A nanobody against ribonuclease VapC

A helical phenylalanine, lying against the nanobody's CDR1, was the landmark of this site on ribonuclease VapC from Verrucomicrobiota. The site also held two more phenylalanines and many small side chains.

Target sequence: MTLIDTSAWIEFFRRKGDPAIKQWVARLISAGEAAYCCPVGFELKVGARPQELSAIETGLSFATRLPVEPAIWDAAADRHRHLKQKGITVPSSDLLIALTAVQFRASLLCRDQHFELIRANTDLPELRIDYR

Starting nanobody: QVQLVESVGGLVQPGDSLRLSCAASGPIFDKYVFAWFRQVPGKEREFVSHIIIFDIALYADSVEGRFTISRDSAKRTVYLQMNTLAPEDTAAYYCAATRAGRGRLFRAKNYQSWGQGTLVTVSS

Computed backbone of the complex, before any changes:
Amino acid sequence: MTLIDTSAWIEFFRRKGDPAIKQWVARLISAGEAAYCCPVGFELKVGARPQELSAIETGLSFATRLPVEPAIWDAAADRHRHLKQKGITVPSSDLLIALTAVQFRASLLCRDQHFELIRANTDLPELRIDYR
Amino acid sequence: QVQLVESVGGLVQPGDSLRLSCAASGPIFDKYVFAWFRQVPGKEREFVSHIIIFDIALYADSVEGRFTISRDSAKRTVYLQMNTLAPEDTAAYYCAATRAGRGRLFRAKNYQSWGQGTLVTVSS
Repeated sequence: MTLIDTSAWIEFFRRKGDPAIKQWVARLISAGEAAYCCPVGFELKVGARPQELSAIETGLSFATRLPVEPAIWDAAADRHRHLKQKGITVPSSDLLIALTAVQFRASLLCRDQHFELIRANTDLPELRIDYR
Repeated sequence: QVQLVESVGGLVQPGDSLRLSCAASGPIFDKYVFAWFRQVPGKEREFVSHIIIFDIALYADSVEGRFTISRDSAKRTVYLQMNTLAPEDTAAYYCAATRAGRGRLFRAKNYQSWGQGTLVTVSS
């Protein structure tokens, strides 16, 4: 199972998105291995133009939706504070996404460097990143 | 809920081309994954191709490079262009459709809507 981050979903949905990402996401959907978590769904829908929303909802309907458990919110807050103490700023959603991927033992498909920073600086060796 | 009707197939020679169409009736054409499967008597239905949202197509290895799946949302029609046909392509061809939450899309069991099938025969 692969948790697909907002950055990779955007490439899949964009008309002129990266063809390699489009093909990779399509293969994950075809294999029944595509997933997203609630923060990713939120970011995609908030960022969507009205005409894009139906296509985003249709695409996500072929992926498994993973919840963010209550304990993950507390763990994300602790890690965000630790990163901030080190002078590292990442979006709060990226911590929720990373910890959810670990909890479900999913690989994380992304194009964003923040996940490598999170793994290296918050002791998450079990986070498997597929950076594209 | 979507109803699927395939075009008439045909008898063709090796090396010929044939285009199949599948008319889909229903209000939500753009929300489906459409697929083509084929079946030789005595065997299970075999995956040929599917097309997901944004017209991204995937193919079985045996037909990749020869067959092309496409769709036209305005006409509510799915197509299979079959080029360089060989006797091994002789089968009943089925159009299929599925919505949301289905597992492996190369498996026939994960499709809820099916056409009646159309026979394609490739002979010398």

That landmark, target F62, met binder V33. CDR2 covered target F12, F13 and A26, while CDR3 reached target I29, S30 and A31. Numbering is sequential along each chain and follows no antibody scheme. All structures were computed, and the effects on binding were predicted from them rather than measured.

1. Replacing R with Y at position 99 and R with P at position 104 was predicted to boost binding. Both CDR3 residues kept their contacts, Y99 grazing target F62 and P104 resting on target A31, while binder F106 gained target S30 and A31. Proline may have steadied the loop, but neither replacement was tested alone. This became the current lead.

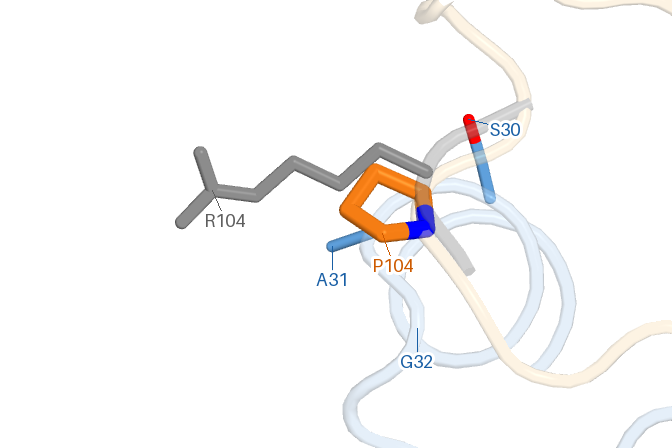
R to P at position 104, with the old side chain gray, the new one orange and target S30, A31 and G32 blue. Dashes in these pictures mark polar contacts in a single prediction; the text goes by what most predictions agree on, which may be fewer bonds.

2. K to W at position 31, in CDR1, was predicted to diminish binding. Lysine had only skimmed the surface, whereas tryptophan lay against target S54, A55 and T58. Binder I53 lost target T58, however, so the large ring may have displaced a more useful contact.

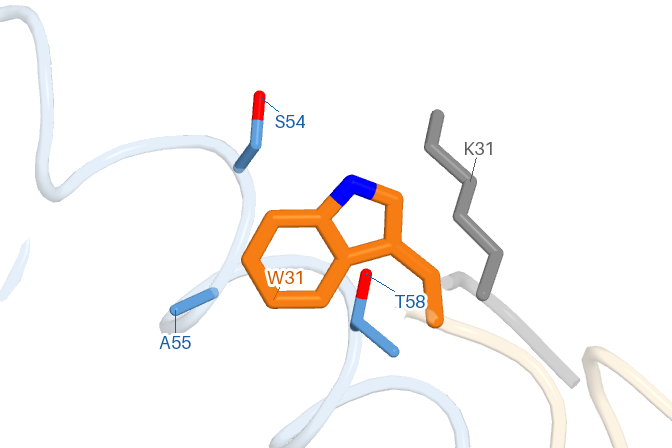
K to W at position 31, with target S54, A55 and T58.

3. F to L at position 54, in CDR2, boosted predicted binding and was carried forward. Leucine kept target F12 and F13 but gave up A55. Binder I52, I53 and R102 gained target I29, G59 and F62, respectively, suggesting that a smaller hydrophobic side chain let the loops settle closer.

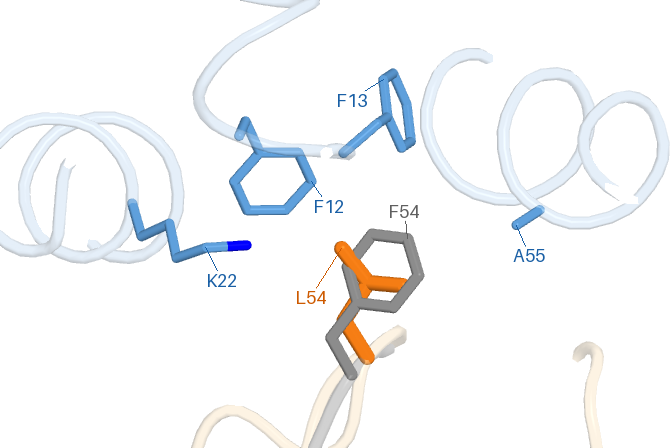
F to L at position 54, with target F12, F13 and A55.

4. L to V at position 105, in CDR3, was predicted to diminish binding sharply. The backbone hydrogen bond to target S30 survived, but contact with target I29 did not, and binder R102 left target F62, A63 and T64. Valine was probably too short to reach the isoleucine.

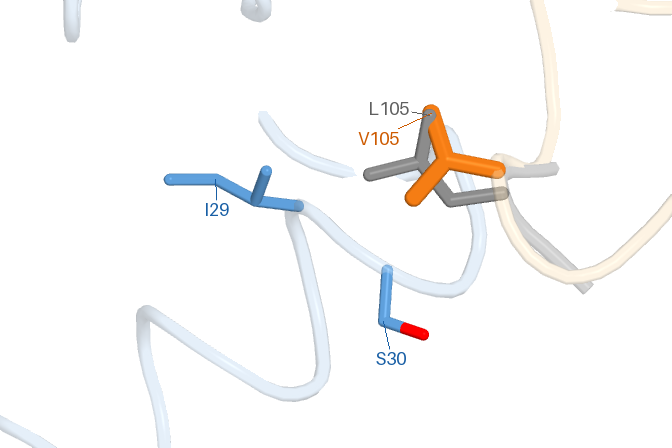
L to V at position 105, with target I29 and S30.

5. Combining L to N at position 54, L to F at position 58 and A to G at position 100 left predicted binding about the same. Asparagine kept target F12 but lost F13, phenylalanine added target S30, and position 100 stayed peripheral. Gains and losses may have cancelled, and none of these replacements was kept.

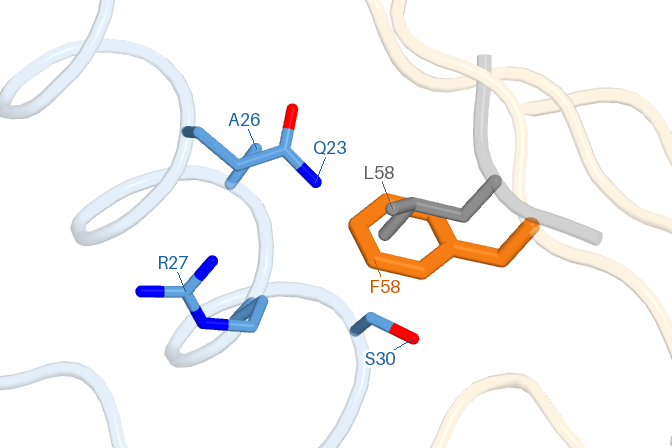
L to F at position 58, with target A26, R27 and S30.

6. T to V at position 98, in CDR3, made little difference to predicted binding and was not kept. These similarly shaped residues both just brushed target F62. Binder R102 lost target F62 and T64 at no evident cost.

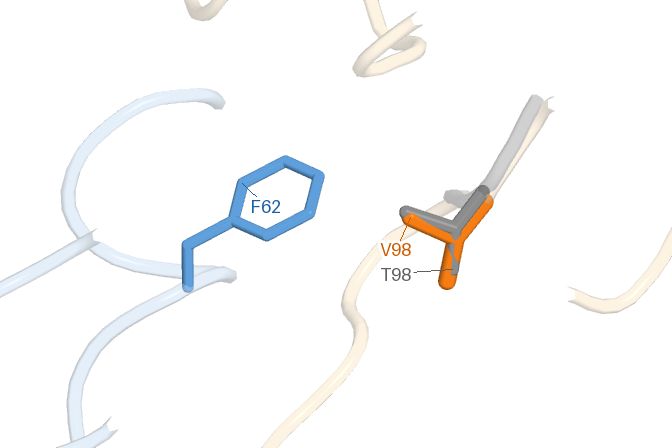
T to V at position 98, with target F62.

7. Together, K to T at position 31, L back to F at position 54 and F to L at position 106 were predicted to diminish binding greatly. Threonine met target T58, but L106 lost most of phenylalanine's contact with target S30 and A31. Binder F54 regained target A55, and the contacts won in design 3 disappeared. The reversal probably contributed, though its share was not isolated.

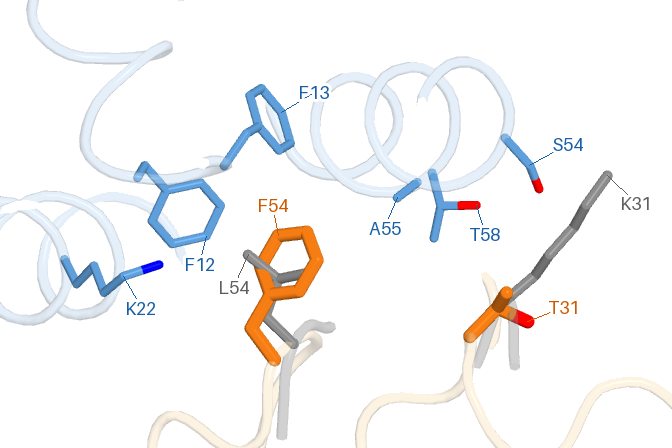
L to F at position 54 and K to T at position 31, with target F12, F13, A55 and T58.

8. With R to H at position 102, in CDR3, predicted binding held about level, and the current lead stood. Histidine kept target A63 and T64 but not F62, while binder G101 gained a backbone hydrogen bond to target S61. Arginine itself seemed dispensable here.

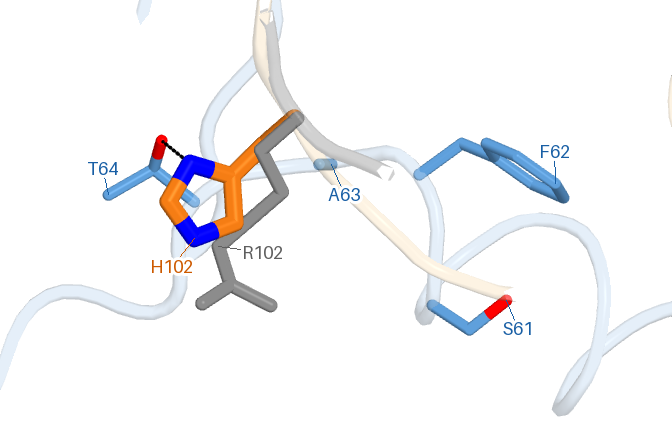
R to H at position 102, with target S61, F62, A63 and T64.

9. A design with D to W at position 30, I to R at position 56 and G to A at position 101 was predicted to diminish binding. Tryptophan reached target S54, and alanine remained marginal. Arginine exchanged target F12 for K22, trading hydrophobic contact for a like-charged neighbour, and binder R102 lost its packing. Either change could have hurt.

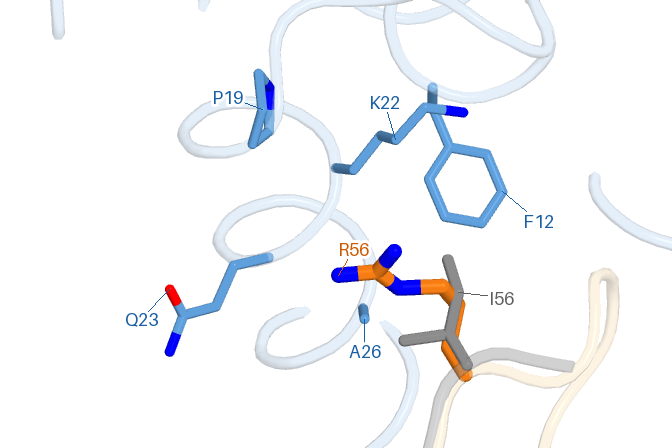
I to R at position 56, with target F12, K22 and A26.

10. K to I at position 31 with P to L at position 104 diminished predicted binding severely. Isoleucine hardly reached the target, and leucine, like proline, sat on target A31. Elsewhere, binder H50, I52 and F106 lost packing against target S30, I29 and A31, respectively. Removing proline's rigidity may have loosened the fit, although the two effects cannot be separated.

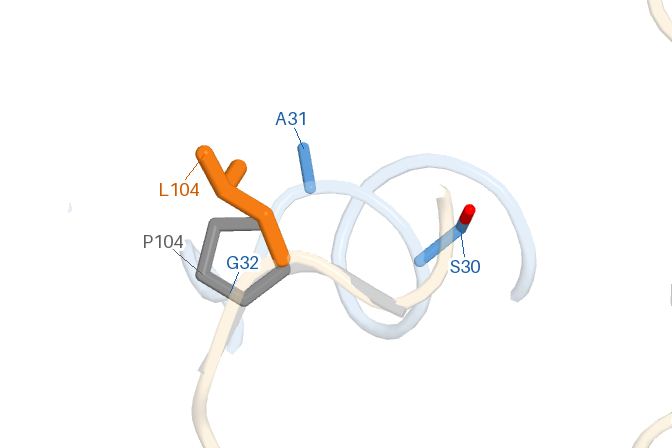
P to L at position 104, with target S30, A31 and G32.

11. L to M at position 54 was predicted to leave binding essentially unchanged, so leucine stayed. Methionine, also hydrophobic and of similar size, lay against the same target rings, F12 and F13.

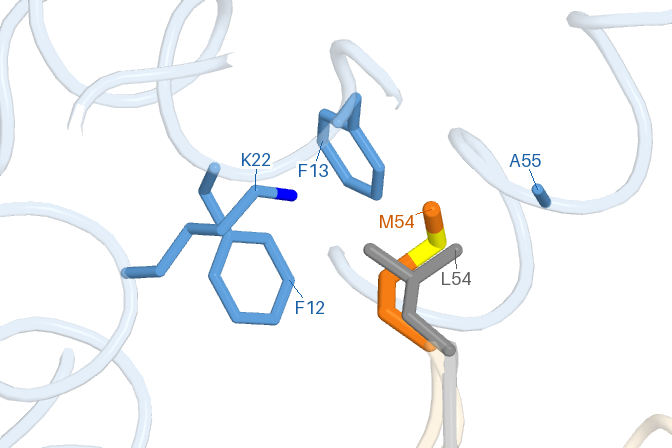
L to M at position 54, with target F12 and F13.

12. L to Q at position 58, G to D at position 101 and G to A at position 103 were predicted to diminish binding steeply. Glutamine hydrogen-bonded to target Q23 but lost R27, aspartate found no lasting contact, and alanine merely grazed the surface. Binder R102 again left target F62, A63 and T64, perhaps because replacing both flanking glycines reshaped the loop.

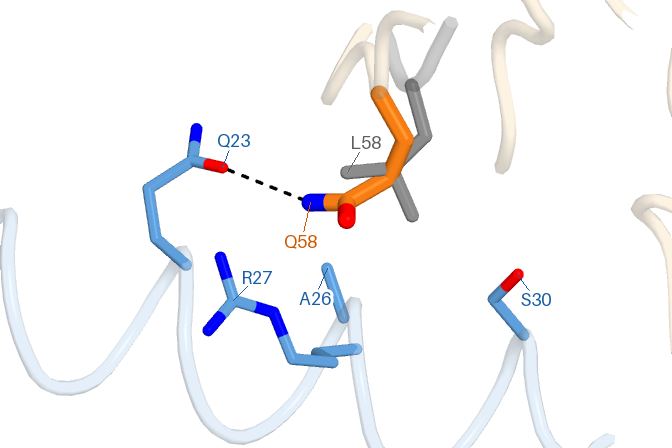
L to Q at position 58, with target Q23, A26 and R27.

13. L to F at position 58, G to N at position 101 and R to K at position 102 were predicted to boost binding, and all three entered the current lead. The broader ring of F58 added target S30 to A26 and R27, while N101 stayed peripheral. Lysine kept target A63, gave up F62 and T64, and hydrogen-bonded to the backbone of target S61. Binder L105 gained target F62 as binder F106 left target S30 and A31. No single replacement can take the credit.

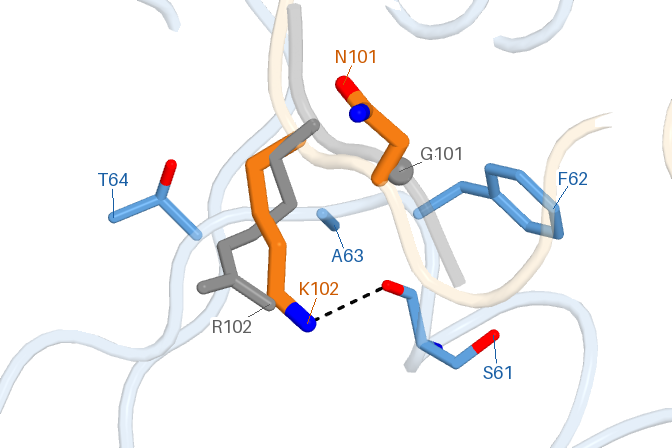
R to K at position 102 and G to N at position 101, with target S61, F62 and A63.

14. G to Y at position 103, in CDR3, was predicted to diminish binding greatly. Glycine had lightly touched target I29 and G32, but tyrosine could not be placed reliably, so contacts cannot explain the result. The loop may have lacked room for a ring.

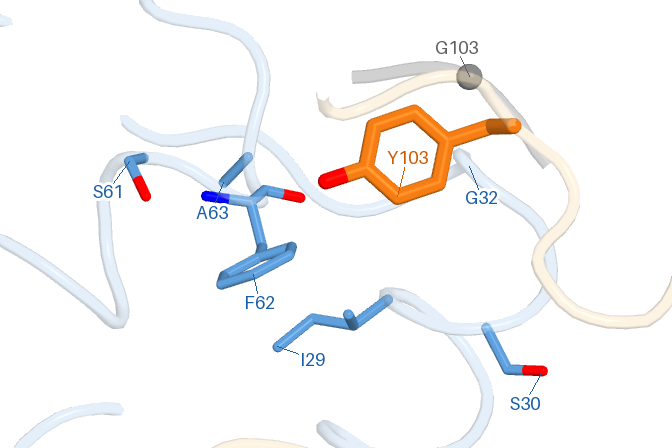
G to Y at position 103, with target I29, G32 and F62.

15. T to V at position 98, tried again on the current lead, scarcely moved predicted binding. Either residue made only glancing contact with target F62, and threonine stayed.

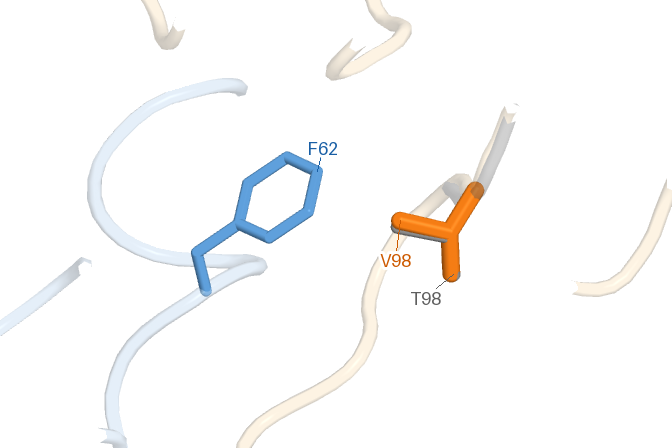
T to V at position 98, with target F62.

16. V to P at position 33, T to I at position 98 and L to F at position 105 together diminished predicted binding. All three positions kept their target partners, including F62. Binder I53 lost target G59, while binder K31 and Y32 gained packing. These contacts offered no clear explanation.

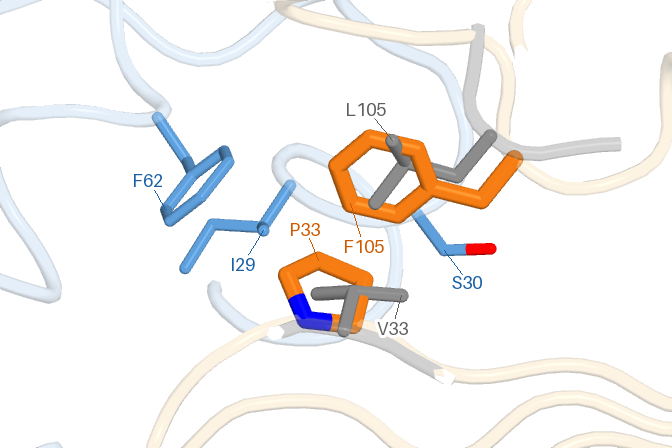
L to F at position 105 and V to P at position 33, with target I29, S30 and F62.

Design 13 was the best overall, with a confidently modelled interface and far better predicted binding than the start. Its replacements were L54, F58, Y99, N101, K102 and P104.

Final nanobody: QVQLVESVGGLVQPGDSLRLSCAASGPIFDKYVFAWFRQVPGKEREFVSHIIILDIAFYADSVEGRFTISRDSAKRTVYLQMNTLAPEDTAAYYCAATYANKGPLFRAKNYQSWGQGTLVTVSS

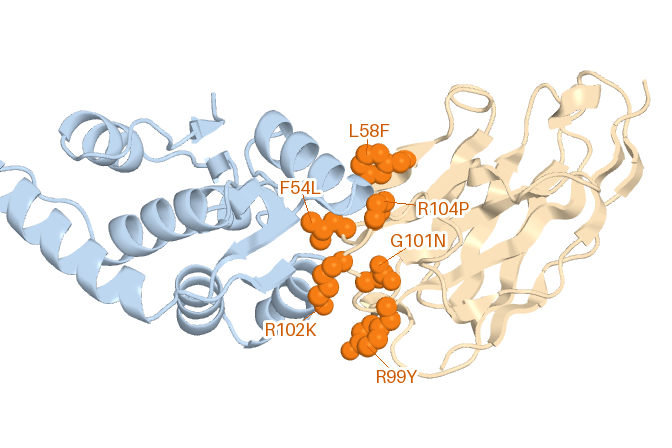
The final complex, with the target pale blue, the binder pale orange and side chains that differ from the start as orange spheres.

The predictions favored a largely hydrophobic CDR2, with binder I52, I53, L54, I56 and F58 spread over the target's helices. Against target F12 and F13, position 54 did better with leucine than phenylalanine, and about as well with methionine. Binder V33 covered target F62, and binder H50 hydrogen-bonded to target S30.

In CDR3, they favored leucine at 105, long enough to reach target I29 while its backbone bonded to target S30, and glycine at 103. Proline at 104 and lysine at 102, like phenylalanine at 58, were supported only in combination. The clearest things to avoid were valine at 105, tyrosine at 103 and tryptophan at 31, with weaker evidence against arginine at 56 and glutamine at 58.